The surface that this binder covers is a stretch of strands and adjoining loops on a cupredoxin domain-containing protein from Alicyclobacillus, where hydrophobic side chains lie beside polar and positively charged ones. The binder is a helical miniprotein of 89 residues. All structures and binding effects described here are predictions from computer-built interfaces, not measurements.

Target sequence: MVEVVTMRRFSIWGRWAVAAGALALTGLSAFFAPQVQAQPRTLQIAITDAGFRPQNILVALNQPLQLRVVNVGKKAHQFSIPYYRIYTETLAPGRVSTIGFAPWTSGRFEYISDPAGGGGAEFTGWMTVVDATQRLK

Starting binder: MSAYERQLDELLAKSDDELRAIAADGRAYFRERFYPLVAADAGDDADDDEIERKLSSLATLITYLVEAKAEGKISDEDFRNSYRFFLGL

At the start, the binder's third helix rests on target Leu58, Val130 and Ala132. Its fourth helix spans the target segments from Arg41 to Leu43 and from Arg53 to Val59, and its second reaches target Leu136 and Lys137. Every mutation is in the binder, and each trial is compared with the parent sequence, meaning the best design up to that point.

Trial 1 changes Glu52 to Gln and Leu61 to Val in the third helix. Glu52 has no lasting contact with the target, while Leu61 rests against target Val130 and Ala132. The pair is predicted to be deleterious and is dropped. No reliable bound arrangement emerges. Valine may be too short to fill the hydrophobic contact, but the effects of the two mutations cannot be separated.

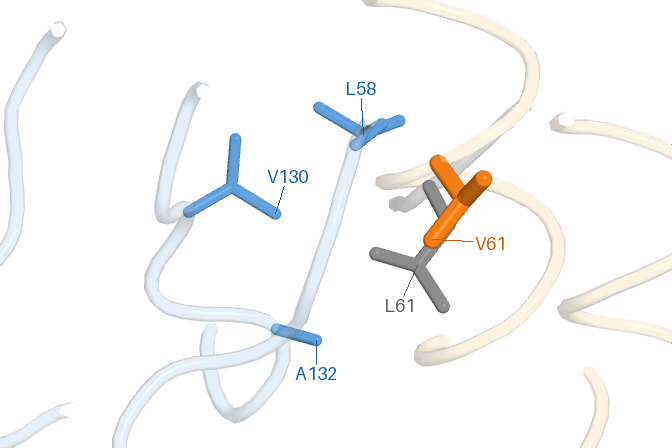
Leu61 to Val near target Leu58, Val130 and Ala132, with the old side chain gray, the new one orange and target residues blue. Dashes in these pictures mark polar contacts in a single prediction; the description keeps to bonds found in a majority of the models.

Trial 2 changes Arg27 to Ile in the second helix, where arginine lies along target Leu136 and Lys137 and hydrogen bonds to the Lys137 backbone. The variant comes out behind in the prediction, so the parent sequence stands. Its placement on the target is uncertain. An isoleucine side chain cannot form that hydrogen bond, which may matter in the starting arrangement.

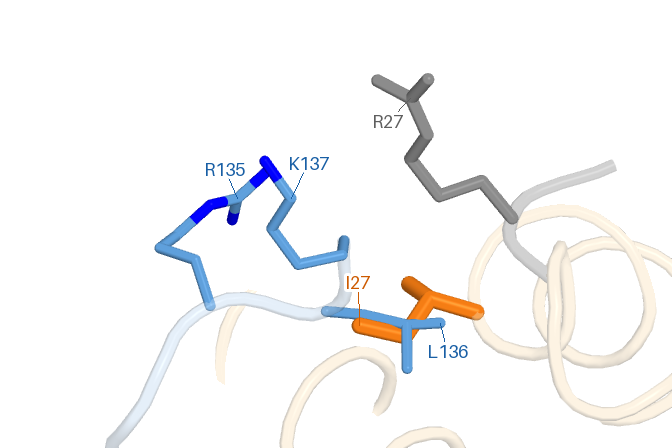
Arg27 to Ile, overlaid on the earlier pose, with target Arg135, Leu136 and Lys137.

Trial 3 changes Leu87 to Asn, at a fourth-helix position that only grazes target Arg41. This is a poorer predicted binder and is set aside. It has no well-defined binding mode, and so faint a contact hardly explains the loss. Asparagine suits helices less well than leucine and may unsettle the binder itself.

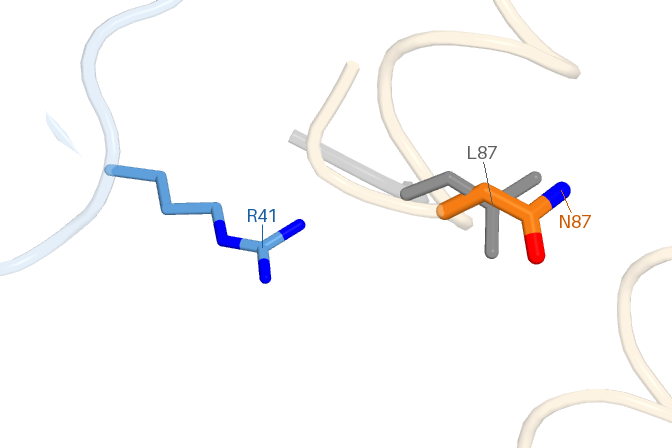
Leu87 to Asn, overlaid on the earlier pose, with target Arg41.

Trial 4 changes Phe85 to Gly in the fourth helix. The phenylalanine covers target Arg41, Thr42 and Leu43, and its backbone hydrogen bonds to Arg41. The mutation is predicted to be deleterious and is not kept. The complex can no longer be modelled with confidence, plausibly because glycine both removes the packing surface and loosens the helix.

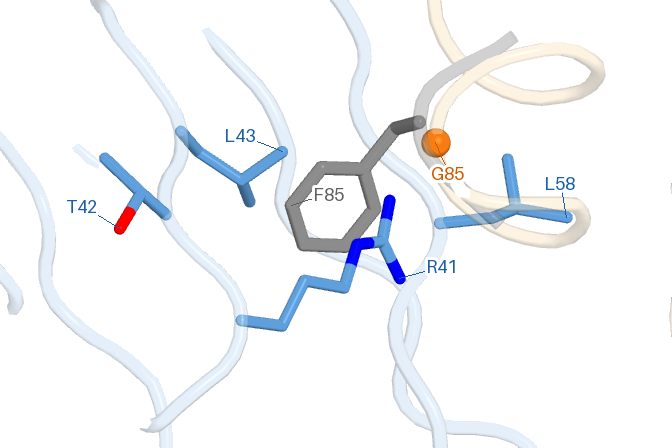
Phe85 to Gly beside target Arg41, Thr42, Leu43 and Leu58.

Trial 5 combines Glu52 to Pro with Glu77 to Gln. Glu52 has no regular target partner, whereas Glu77, in the fourth helix, forms a salt bridge with target Arg53. The variant comes out far behind in the prediction and is discarded. No dependable pose is found. Proline may distort the third helix while glutamine gives up the charge pairing, and either or both could be responsible.

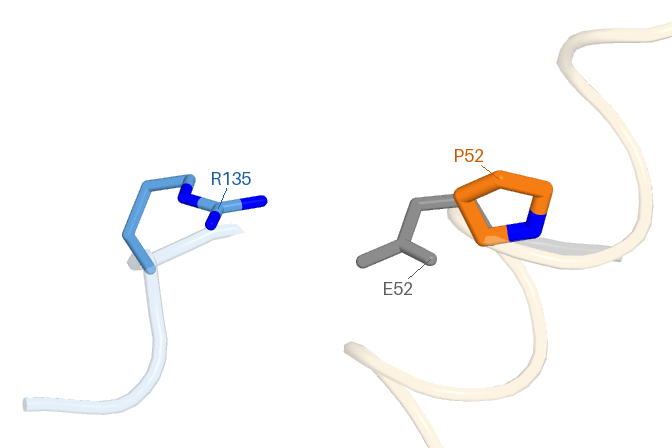
Glu52 to Pro, overlaid on the earlier pose, with target Arg135.

Trial 6 changes Ser57 to Glu in the third helix, where serine only brushes target Ala132. The result is a far better predicted binder and becomes the parent sequence. Glu57 packs against Ala132, the binder shifts, and its Phe85 gains contact with target Leu65. The longer side chain probably spans a gap that serine leaves open, while its polar tip can stay in water.

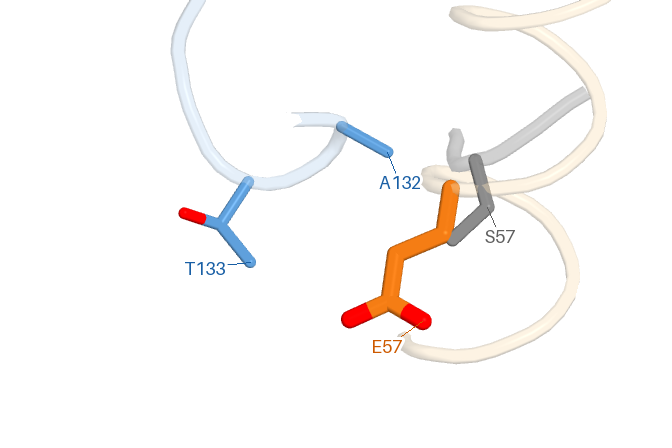
Ser57 to Glu beside target Ala132 and Thr133.

Trial 7 changes Phe86 to Leu in the fourth helix. The ring sits on target Leu58 and Val59, and the backbone hydrogen bonds to target Arg41. The mutation is predicted to be strongly beneficial and is carried forward. Leu86 keeps the backbone bond but not the packing. As the binder resettles, its Ser82 gains a hydrogen bond to the backbone of target Leu58, and its Tyr64 leaves target Leu58 and Thr128. The bulky ring may have held the helix away from a better fit, so a residue that makes contacts is not necessarily helping.

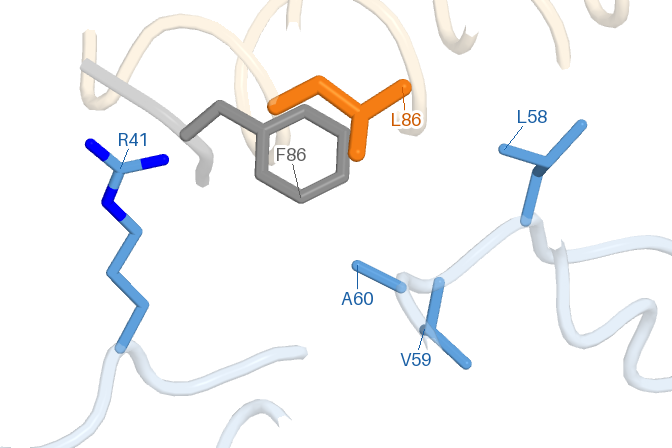
Phe86 to Leu beside target Arg41, Leu58, Val59 and Ala60.

Trial 8 changes Thr60 to Val, at a third-helix position touching target Ala132. This is predicted to be neutral, and threonine stays. In a shifted pose, valine retains Ala132 and also reaches target Leu136. The two side chains are similar in shape, which suggests that shape matters more here than the hydroxyl group.

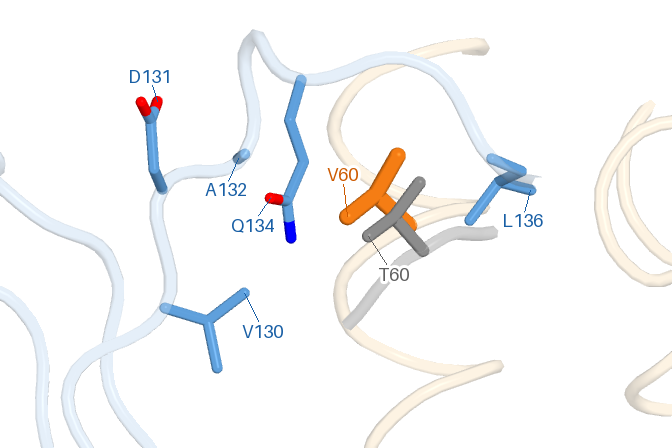
Thr60 to Val among target Val130, Asp131, Ala132, Gln134 and Leu136.

Trial 9 changes the binder's own Arg53 to Leu and Leu65 to Val, both in the third helix. The arginine makes no persistent target contact, and the leucine leans on target Leu58. This far poorer predicted binder is rejected. Val65 still touches Leu58 and Leu53 remains without a partner, but the pose moves. Binder Asn81 gains contact with target Pro54, while binder Asp78 and Ser82 lose their hydrogen bonds to the backbones of target Asn56 and Leu58, respectively. Those losses may explain the drop, though neither mutation can be singled out.

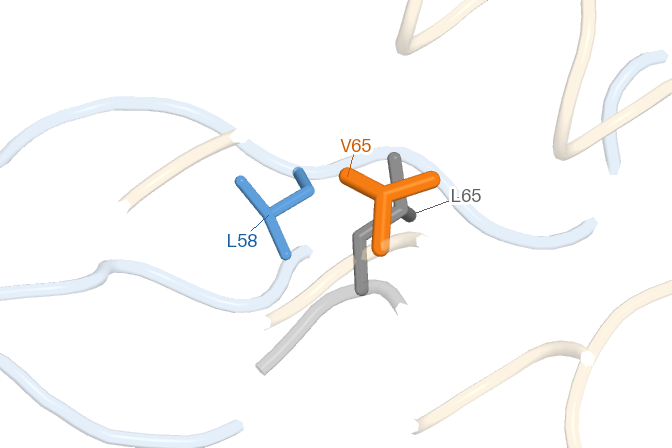
Binder Leu65 to Val beside target Leu58.

Trial 10 makes Glu77 to Gln alone, at the salt bridge with target Arg53. It comes out behind in the prediction, and glutamate is retained. Gln77 finds no stable partner, and the repositioned binder loses the bond from its Ser82 to the target Leu58 backbone. Since glutamine is nearly the same size as glutamate, the negative charge is probably what counts.

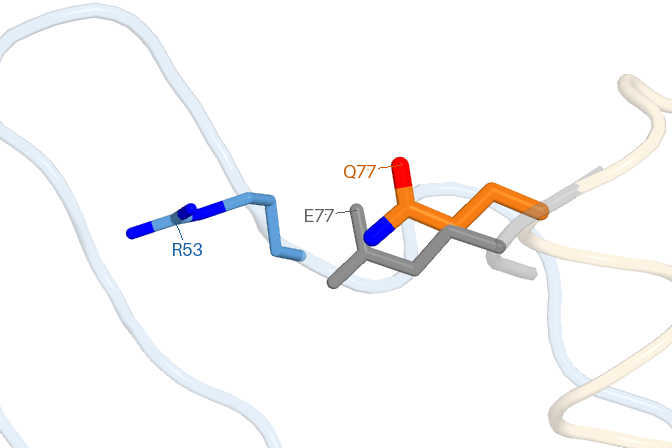
Glu77 to Gln beside target Arg53.

Trial 11 pairs Arg27 to Ile with Asn81 to Ser. In this parent sequence, Arg27 merely skims target Gln134, and Asn81, in the fourth helix, lightly meets target Leu43, Pro54 and Ile57. Together they are predicted to be beneficial, and both enter the parent sequence. The pose adjusts, with Ile27 against target Leu136, Ser81 against target Pro54, and binder Glu77 now packing along target Arg53. Unlike in trial 2, Arg27 has no hydrogen bond to the target to lose, which may make isoleucine acceptable. The gain could equally come from the smaller serine fitting more closely.

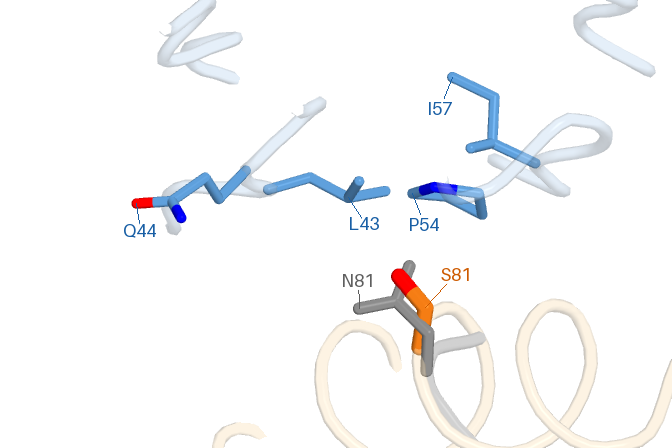
Asn81 to Ser among target Leu43, Gln44, Pro54 and Ile57.

Trial 12 changes Arg33 to Asn, at a second-helix position with no sustained target contact. The variant comes out about level in the prediction and is not adopted. Asn33 is likewise unengaged. Binder Tyr64, Ser82 and Leu86 move onto target Leu58 as binder Leu61 moves off, an exchange that seems to make little net difference.

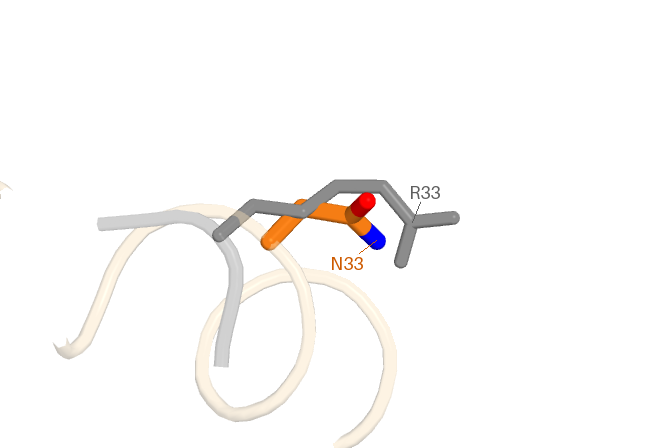
Arg33 to Asn, with the old binder overlaid on the new pose and no target residue near enough to draw.

Trial 13 changes Glu57 to Leu, where glutamate lies against target Ala132. This is predicted to be strongly deleterious, so the parent sequence holds. Leucine also touches Ala132, but the binder shifts and its Leu61 loses target Leu58. That contact also disappears in the neutral trial 12, so it is a weak explanation. A wholly hydrophobic side chain may simply be ill suited to this spot beside a target loop.

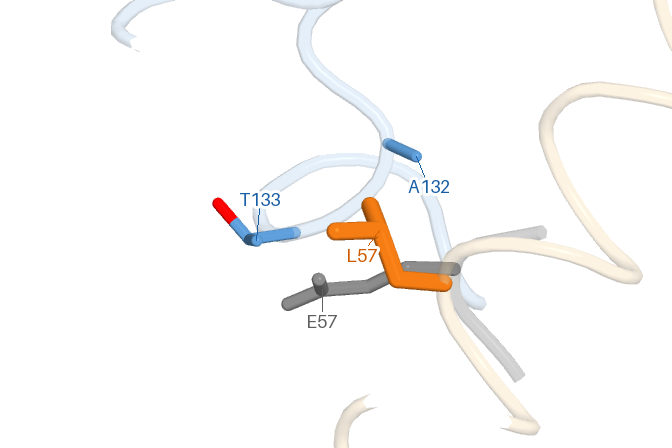
Glu57 to Leu beside target Ala132 and Thr133.

Trial 14 changes Glu57 to Gln, at the same contact with target Ala132. The variant is a comparable predicted binder, and glutamate remains. Glutamine preserves the packing, and in the adjusted pose binder Asp78 also packs against target Gln55. Taken with serine and leucine, this suggests that position 57 needs length and a polar end, but not necessarily a charge.

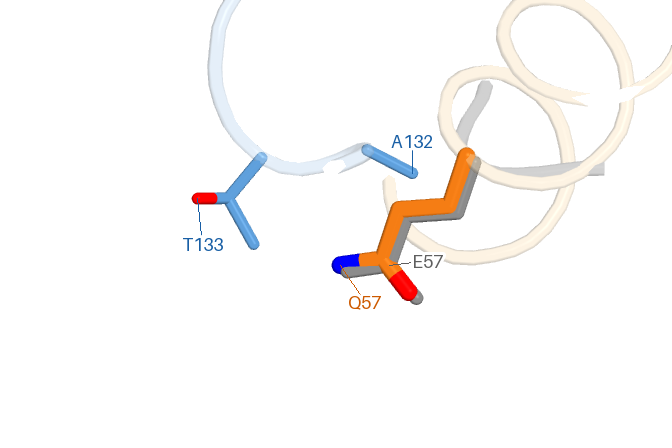
Glu57 to Gln beside target Ala132 and Thr133.

Trial 15 changes Ile27 to Val, at the contact with target Leu136. The prediction puts it neither ahead nor behind, and isoleucine stays. Although the pose moves, valine still reaches Leu136, so the extra carbon of isoleucine appears dispensable.

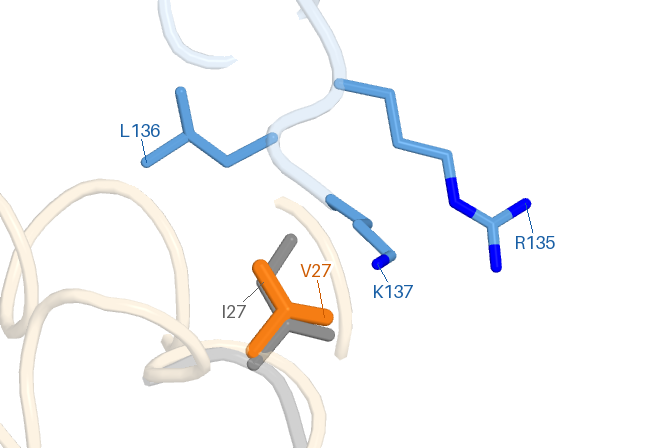
Ile27 to Val beside target Arg135, Leu136 and Lys137.

Trial 16 changes Asp78 to Ser in the fourth helix. Aspartate sits against target Pro54 and Asn56, and hydrogen bonds to the Asn56 side chain and the backbones of target Gln55 and Asn56. The mutation is predicted to be neutral and is not carried forward. With a shift in pose, serine keeps the bonds to the backbone and the packing against Asn56, but gives up the rest. Bonding to the target backbone is probably this position's main job.

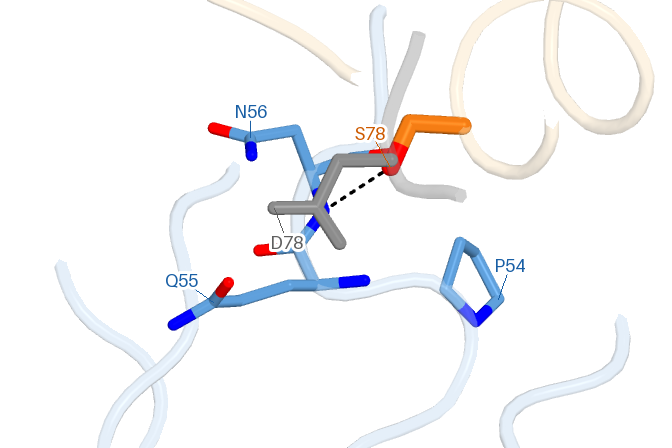
Asp78 to Ser beside target Pro54, Gln55 and Asn56.

Trial 17 changes Phe85 to Ile, where the ring now spans target Arg41, Thr42, Leu43, Val59 and Leu65. The variant is a poorer predicted binder, so phenylalanine stays. Ile85 gains a backbone hydrogen bond to Arg41 but misses Val59. Binder Ser82 and Leu86 settle onto target Leu58 and Val59, respectively. Meanwhile binder Leu61 and Glu77 stop packing against target Leu58 and Arg53, and binder Asp78 loses its bond to the target Asn56 side chain. As with glycine, the likely problem is that a smaller residue cannot fill the space of the broad ring.

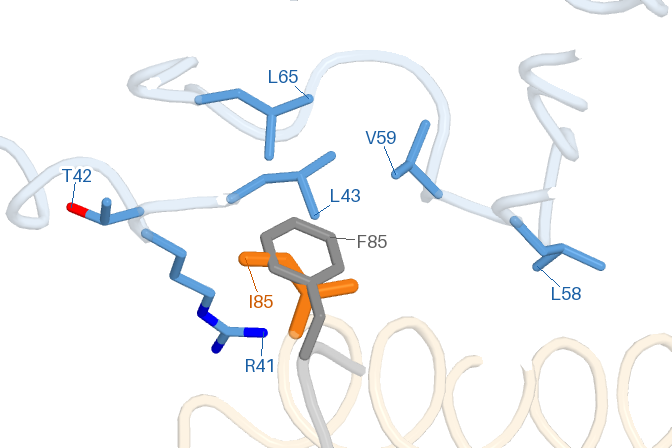
Phe85 to Ile among target Arg41, Thr42, Leu43, Leu58, Val59 and Leu65.

The best design overall comes from trial 11 and carries Arg27 to Ile, Ser57 to Glu, Asn81 to Ser and Phe86 to Leu. It is a far better predicted binder than the start, and its interface is modelled with confidence.

Final binder: MSAYERQLDELLAKSDDELRAIAADGIAYFRERFYPLVAADAGDDADDDEIERKLSELATLITYLVEAKAEGKISDEDFRSSYRFLLGL

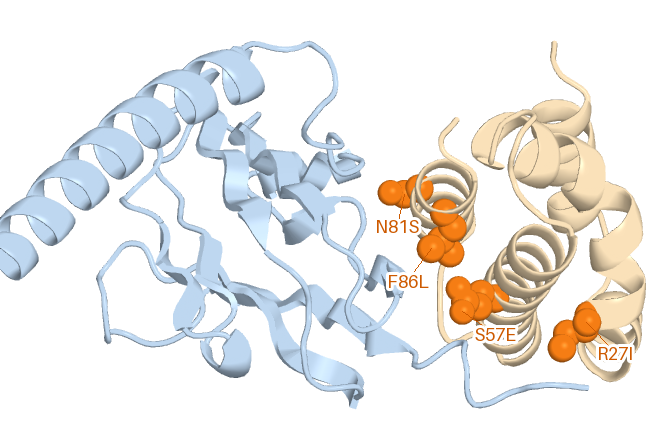
The final complex, with the target pale blue, the binder pale orange and the side chains that differ from the start as orange spheres.

For this target, the predictions favor hydrophobic cover over the strands, held in place by polar contacts. Binder position 85 does best with a large aromatic ring over target Arg41 to Leu43, Val59 and Leu65, while neighboring position 86 does better with leucine than with phenylalanine. Binder Leu61, Tyr64 and Leu65 cover the patch around target Leu58 and Val130. Position 57 favors a long polar side chain, glutamate or glutamine, against target Ala132, and position 60 accepts threonine or valine. In the improved background, which includes serine at 81 against target Pro54, either isoleucine or valine at 27 suits target Leu136.

Among polar contacts, the predictions favor a negative charge at binder position 77 facing target Arg53, and small hydrogen-bonding residues at 78 and 82 that reach the target backbone. The final model also has binder Asp41 in a salt bridge with target Arg41 and binder Ile74 against target Asn56, although these positions, like 82, are untested. The changes to avoid are shrinking position 85, neutralizing 77, putting serine or leucine at 57, and putting asparagine at 87. Valine at 61 or 65 and proline within the third helix also look unfavorable, but that evidence comes only from paired mutations.